Q: The target is a bacterial acyl carrier protein: MFERLLKIIKETMPDADVSDADENSRLIEDLGFDSIGLMMLAMALEDEFGVRFTNSINFVTVKDVINYLEKHATK

The starting nanobody is: QVQLQESGGGLVQPGGSLRLSCAASGLPVRGNDVSWYRQAPGKERELVATTFGGDGSTQYADSVKGRFTISRDNAKNTVSLQMNSLKPEDTAVYYCNLLRIYRGAWSFYWGQGTQVTVSS

In silico complex, binder last:
């Protein structure tokens, strides 16, 4: 799961420095996502994993995203 | 519990106009980014317009510039999309999206969508 997610993060933000990224990396503070980047990431994740971000879920870290995807992914 | 409810979709002839509305509950639109997306059958979702919560600036897809206007009403807690000079290519389900960033956390909220059909 982490490897698939990291690949999509690199594709979404090619300028992001993800060389030291792990599950505890914070998407905004550590990986540098802004609001447009987060919108693109969310859409790419929805398409890749067959999910929709339709409920109030607070994501801070990569692990938060992985936990959500593990519960809801259809692909 | 956050909910977004789109309304205002329908059937319209080419050259016509529609006004979409996105009513938010559970969160204010004030201070948050709100966007309209659309998805035609067999196509990927396309960003149409955004109103940014920080400075209130707007951004439009090239395909809709000059025809569509996004606006927010913080008092009514709504965001609207005025769609003028509609074309058959604008036929899609239109979705409202809210991005909230709070204390380093982020979340997306999507509405259920409203159908816009521009007859050819």
């Amino acid at each position: 799961m982490f490897e698939r997610l990291l690949k999509i993060i690199k594709e979404t933000m090619p300028d992001a420095d993800v060389s030291d990224a792990d599950e505890n990396s914070r998407l905004i503070e550590d990986l540098g996502f802004d609001s447009i980047g987060l919108m693109m990431l969310a859409m790419a994740l929805e398409d890749e994993f067959g999910v929709r971000f339709t409920n109030s879920i607070n994501f801070v870290t990569v692990k938060d995203v992985i936990n959500y995807l593990e519960k809801h992914a259809t692909k | 519990q956050v909910q977004l409810q789109e309304s205002g979709g329908g059937l319209v002839q080419p050259g016509g106009s529609l006004r979409l509305s996105c009513a938010a509950s559970g969160l204010p639109v004030r201070g948050n980014d709100v966007s309209w997306y659309r998805q035609a059958p067999g196509k990927e979702r396309e960003l149409v317009a955004t109103t940014f919560g920080g400075d209130g600036s707007t951004q439009y897809a090239d395909s809709v510039k000059g025809r569509f206007t996004i606006s927010r009403d913080n008092a009514k807690n709504t965001v609207s999309l005025q769609m003028n000079s509609l074309k058959p290519e604008d036929t899609a389900v239109y979705y409202c999206n809210l991005l909230r960033i709070y204390r380093g956390a982020w979340s997306f909220y999507w509405g259920q969508g409203t159908q816009v059909t521009v007859s050819s």

How does it sit on the target?

A: It has no reliably predicted position. All structures and outcomes here come from computed models of the interface, not from measurements. Residues are numbered sequentially along each chain, not by an antibody scheme.

Q: What happens with Phe52→Asn and Gly54→Arg in the binder's CDR2?

A: Neither old residue has contacts that can be assigned. The variant scores level with the start, which remains the template, the best design so far. Its placement is still uncertain.

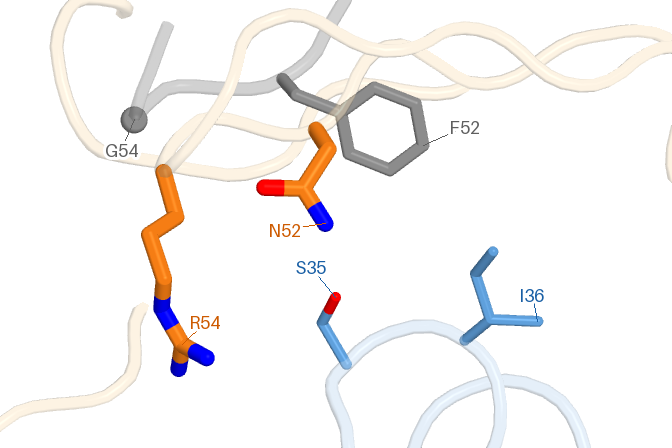
Phe52→Asn and Gly54→Arg by target Ser35 and Ile36, with old side chains gray, new ones orange and target residues blue. Only one of the repeated predictions is pictured each time, with dashes for its possible hydrogen bonds; the text follows the consensus of the predictions, so the two can differ.

Q: And Leu99→Gly with Phe108→Arg, in CDR3?

A: Their original partners are also unknown. This pair scores below the template and has no dependable pose. Losing two hydrophobic side chains may be the cost.

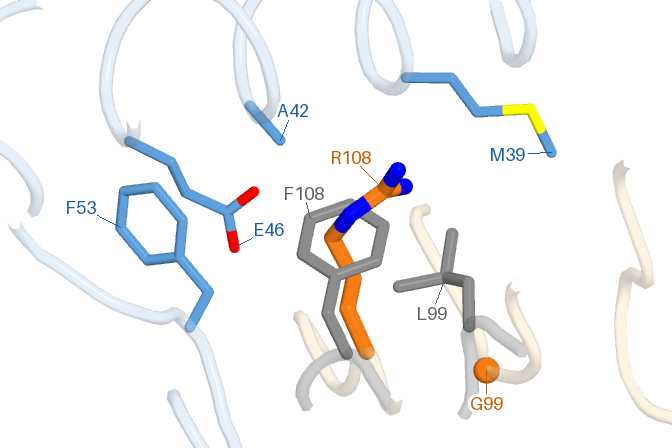
Phe108→Arg and Leu99→Gly near target Met39, Ala42, Glu46 and Phe53, with the old binder laid onto the new pose.

Q: What about Tyr109→Trp, also in CDR3?

A: The tyrosine has no defined partner. The mutation scores above the template and is carried forward. A pose now emerges, with Trp109 against target Ser56, so the larger ring may help seat CDR3 on that loop.

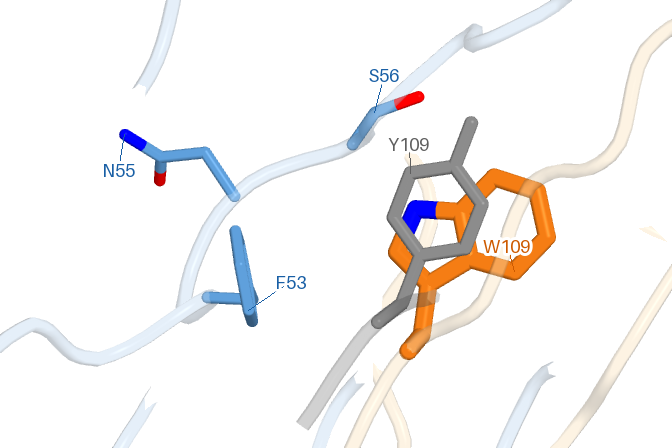
Tyr109→Trp beside target Phe53, Asn55 and Ser56.

Q: How does Asn97→Trp fare?

A: Asn97, at the base of CDR3, rests against Met39 on a target helix. The variant scores about the same, so the template stays. Trp97 reaches target Met39 and Ala42, and binder Arg45 gains contacts, but binder Tyr37, Trp106 and Phe108 lose some packing. These shifts may cancel.

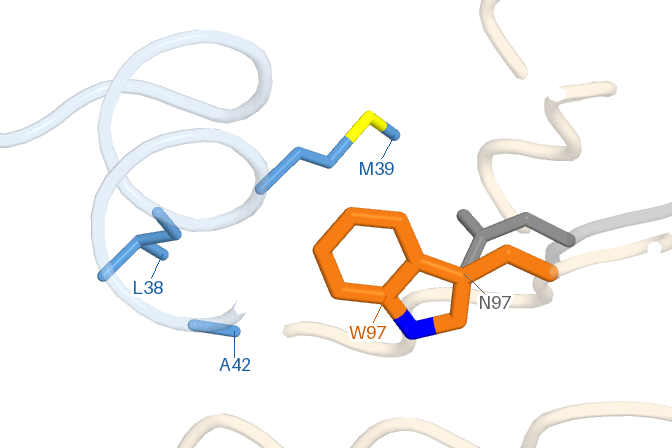
Asn97→Trp with target Leu38, Met39 and Ala42.

Q: What does Phe52→Asn do alongside Phe108→Gln?

A: Binder Phe52 lies against target Ile36, and Phe108 against target Met39, Ala42 and Phe53. The result scores below the template, and its placement becomes unclear. Polar amides probably suit these nonpolar surfaces poorly, though neither mutation can be blamed alone.

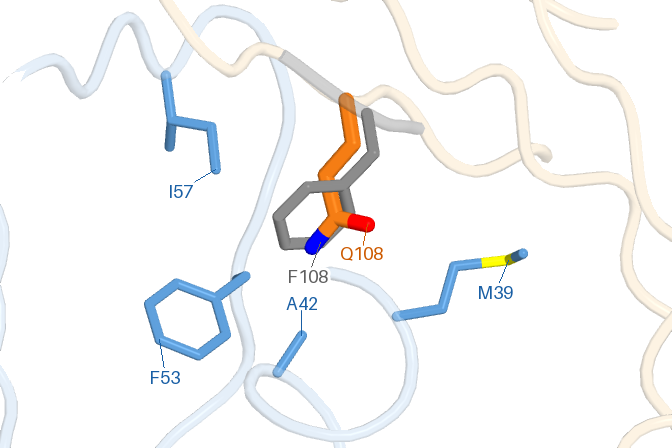
Phe108→Gln among target Met39, Ala42, Phe53 and Ile57.

Q: And a round with Asp33→Asn and Phe108→Leu?

A: Asp33, in CDR1, hydrogen-bonds to target Ser35, while Phe108 covers the nonpolar patch just described. The pair scores on a par with the template and is not kept. Asn33 preserves the bond. Leu108 touches target Met39 and Phe53 and adds a backbone hydrogen bond with target Ser56, so an aromatic ring seems dispensable here.

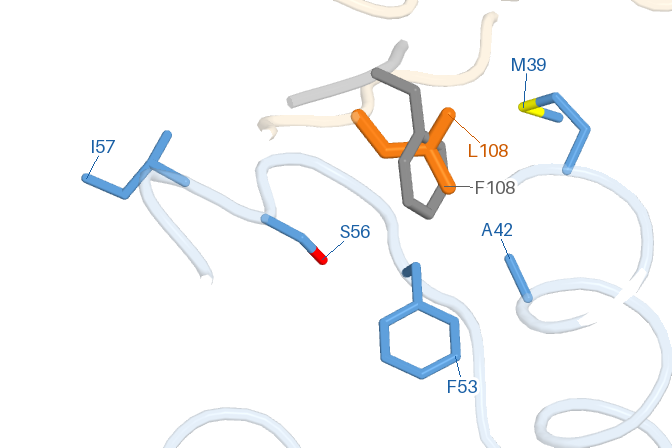
Phe108→Leu near target Met39, Ala42, Phe53 and Ser56.

Q: What comes of Asn97→Asp with Leu99→Phe?

A: Both old residues touch target Met39, and Leu99 also meets target Ser35. This combination scores below the template, with no trustworthy pose. A charge beside methionine or crowding by the ring could be responsible.

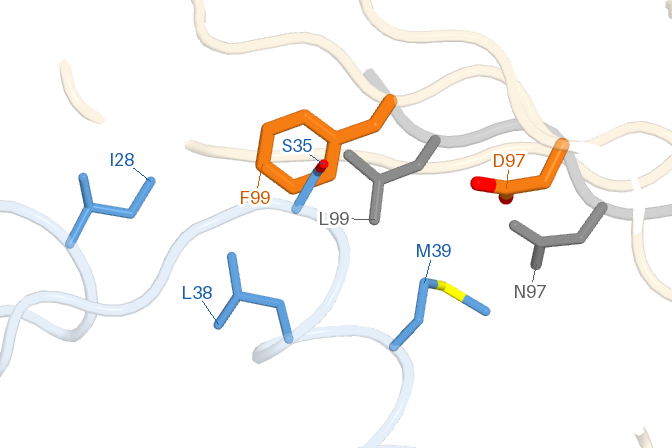
Leu99→Phe and Asn97→Asp by target Ile28, Ser35, Leu38 and Met39.

Q: What about Gln59→Ile in CDR2?

A: The glutamine only grazes target Ile36. The variant scores even with the template, which stays. Ile59 packs more fully against that residue, but this apparently adds little.

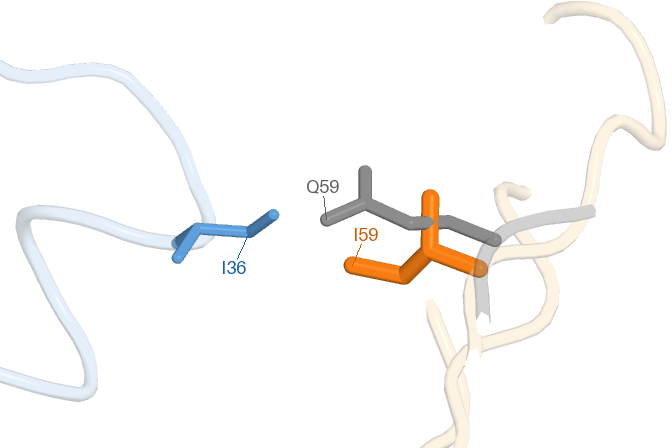
Gln59→Ile next to target Ile36.

Q: And Ala105→Trp with Trp109→Leu?

A: Ala105, in CDR3, brushes target Asn58, Phe59 and Val60, and Trp109 leans on target Ser56. Together the mutations score below the template and leave the pose unresolved. Tryptophan may be too bulky at 105, or the ring may be missed at 109.

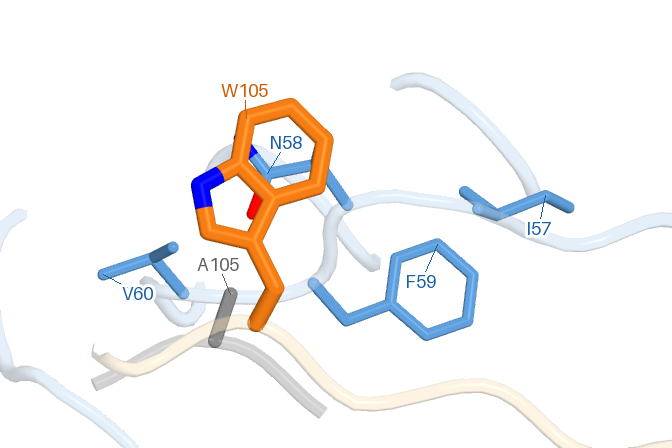
Ala105→Trp beside target Ile57, Asn58, Phe59 and Val60.

Q: How does Phe52→Asn fare with Trp109→Tyr?

A: The old rings contact target Ile36 and Ser56, respectively. This round scores below the template, without a clear placement. It undoes the earlier tryptophan gain and removes a hydrophobic CDR2 side chain, and either could contribute.

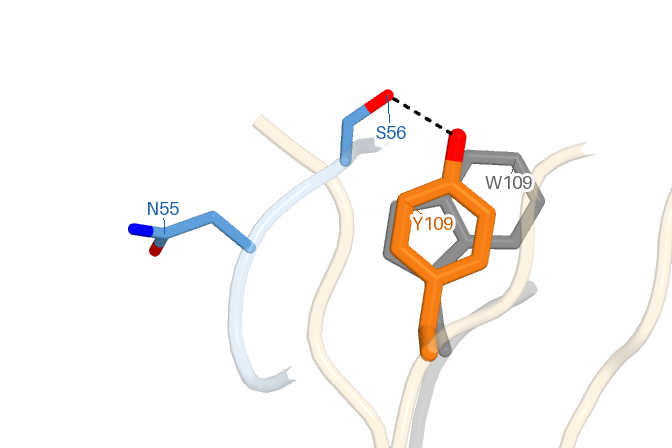
Trp109→Tyr by target Asn55 and Ser56.

Q: What about Asn97→Arg with Phe108→Gln?

A: Both old residues meet target Met39, with Phe108 extending to target Ala42 and Phe53. The variant scores below the template and cannot be placed reliably. Charged or polar groups again seem a poor match for this patch.

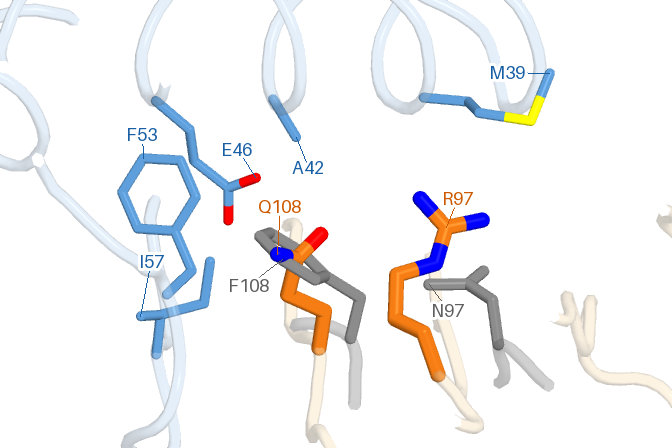
Phe108→Gln and Asn97→Arg near target Met39, Ala42, Glu46 and Phe53.

Q: And Trp106→Lys with Phe108→Val?

A: Trp106, in CDR3, nestles among target Leu27, Leu38, Ala42 and Phe59, and shares a backbone hydrogen bond with that phenylalanine. Phe108 occupies the adjoining patch. The pair scores far below the template, and no firm pose remains. Removing both rings probably strips away much of the hydrophobic anchoring.

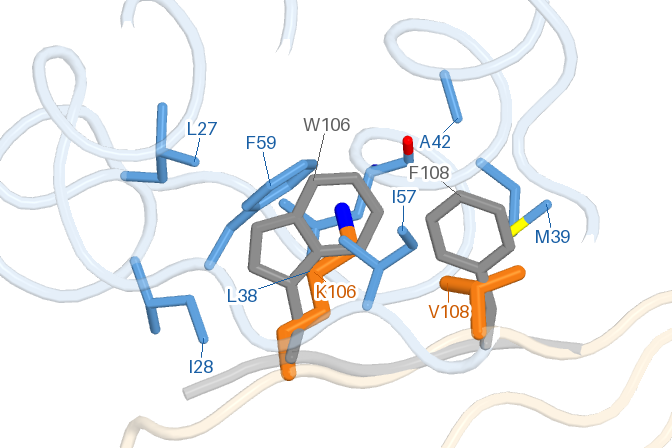
Trp106→Lys and Phe108→Val laid onto the earlier design's pose, near target Leu27, Leu38, Met39, Ala42 and Phe59.

Q: What happens with Asp33→Asn and Phe108→Met?

A: Asp33 bonds to target Ser35, and Phe108 contacts target Met39, Ala42 and Phe53. This design scores far above the template and replaces it. Asn33 keeps its bond, while Met108 packs against target Ala42 and Phe53 and pairs its backbone with that of target Ser56. Binder Arg45 gains a salt bridge to target Asp47 and a hydrogen bond to the backbone of target Met43, although some packing against target Met39 and Ile28 is lost. The leucine variant also carried Asn33, so methionine makes the difference between them, perhaps because its flexible, unbranched chain fits better.

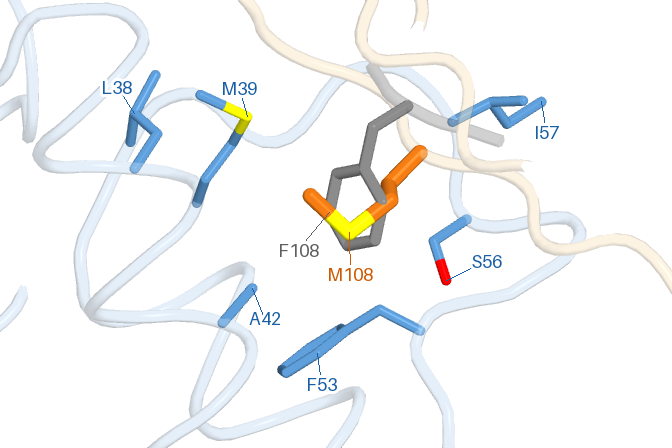
Phe108→Met among target Met39, Ala42, Phe53 and Ser56.

Q: What about Arg30→Ser with Trp109→Tyr?

A: Arg30, in CDR1, has no consistent target contact, and Trp109 now rests on target Asn55 and Ile57. Scoring above the template, this pair is carried forward. Ser30 likewise has no steady partner, and Tyr109 meets target Asn55 and Ser56. Binder Leu47, Tyr95 and Met108 gain packing against target Met39, Arg52 and Met43, respectively. The preferred ring at 109 may depend on its neighbors, but Ser30 could also contribute indirectly.

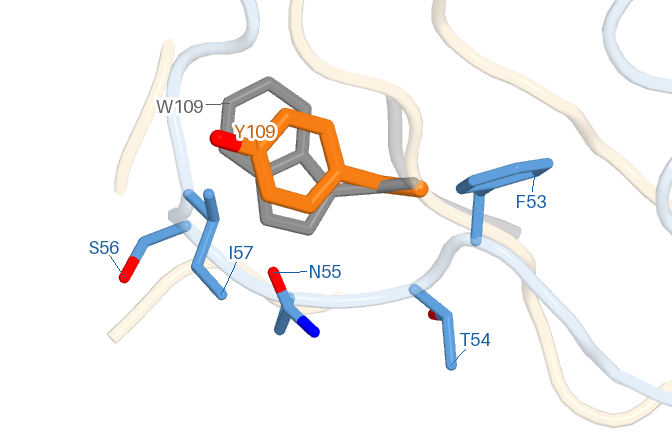
Trp109→Tyr along target Phe53, Thr54, Asn55, Ser56 and Ile57.

Q: And Ala105→Gly?

A: The alanine sits against target Asn58. Glycine scores far below the template and leaves the placement uncertain. Losing the methyl group may both remove packing and loosen CDR3.

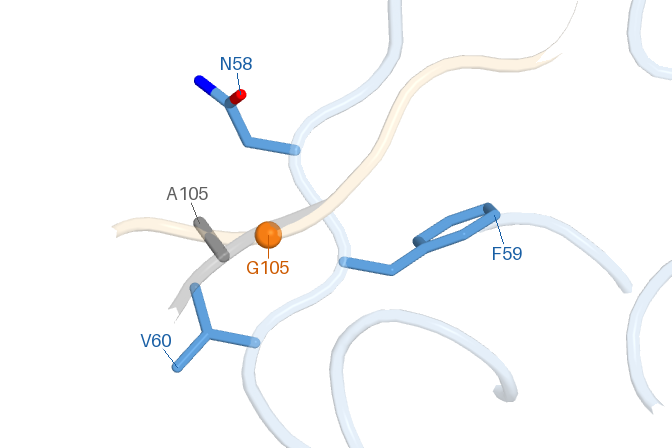
Ala105→Gly beside target Asn58, Phe59 and Val60.

Q: How does Asn33→Thr fare with Met108→Phe?

A: Asn33 hydrogen-bonds to target Ser35, and Met108 touches target Ala42, Met43 and Phe53. The variant scores far below the template. Thr33 loses the bond and only skims target Ser35 and Met39. Phe108 trades target Met43 for Met39, and binder Trp106 loses contact with target Phe53. The missing bond, the rigid ring or both may be responsible.

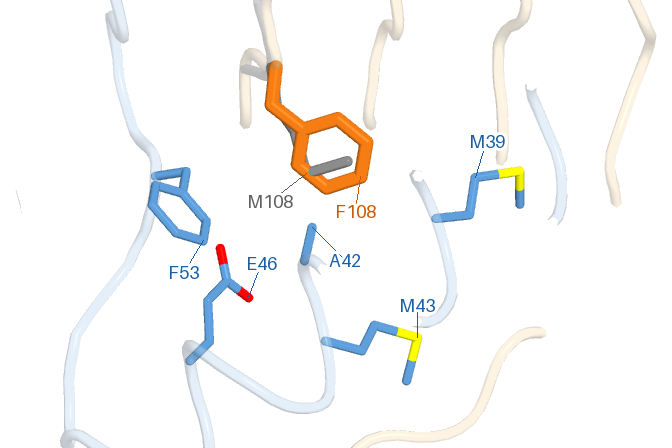
Met108→Phe among target Met39, Ala42, Met43, Glu46 and Phe53.

Q: Which design comes out best overall?

A: The one carrying Arg30→Ser, Asp33→Asn and Phe108→Met, with Tyr109 restored: QVQLQESGGGLVQPGGSLRLSCAASGLPVSGNNVSWYRQAPGKERELVATTFGGDGSTQYADSVKGRFTISRDNAKNTVSLQMNSLKPEDTAVYYCNLLRIYRGAWSMYWGQGTQVTVSS

It scores far above the start, though its predicted interface is only moderately confident.

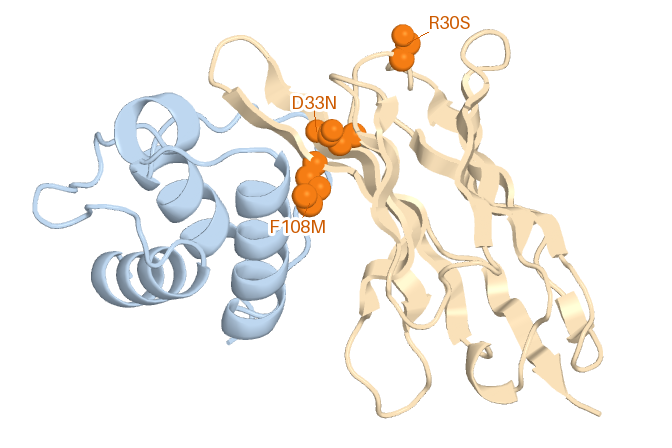
The final complex, with the target pale blue, the binder pale orange and side chains that differ from the start as orange spheres.

Q: What does this target want from a binder?

A: The predictions favor a hydrophobic CDR3 spanning the target's helical face and neighboring loop. Binder Trp106 covers target Leu27, Leu38, Phe53 and Phe59, while flexible Met108 fits against target Ala42, Met43 and Phe53. They also favor a small side chain, alanine, at binder position 105 and an aromatic ring at 109.

Around that core, binder Phe52 covers target Ile36, and binder Asn33 and Ser107 hydrogen-bond to target Ser35 and Asn58, respectively. In the binder's framework, Arg45 forms salt bridges with target Glu46 and Asp47, and Trp110 touches both helix and loop, though neither is tested by mutation.

The clearest thing to avoid is glycine at 105. The predictions also disfavor variants with charged or strongly polar side chains at 106 or 108, a charge at 97, or a replacement for Leu99, but that evidence comes from paired mutations.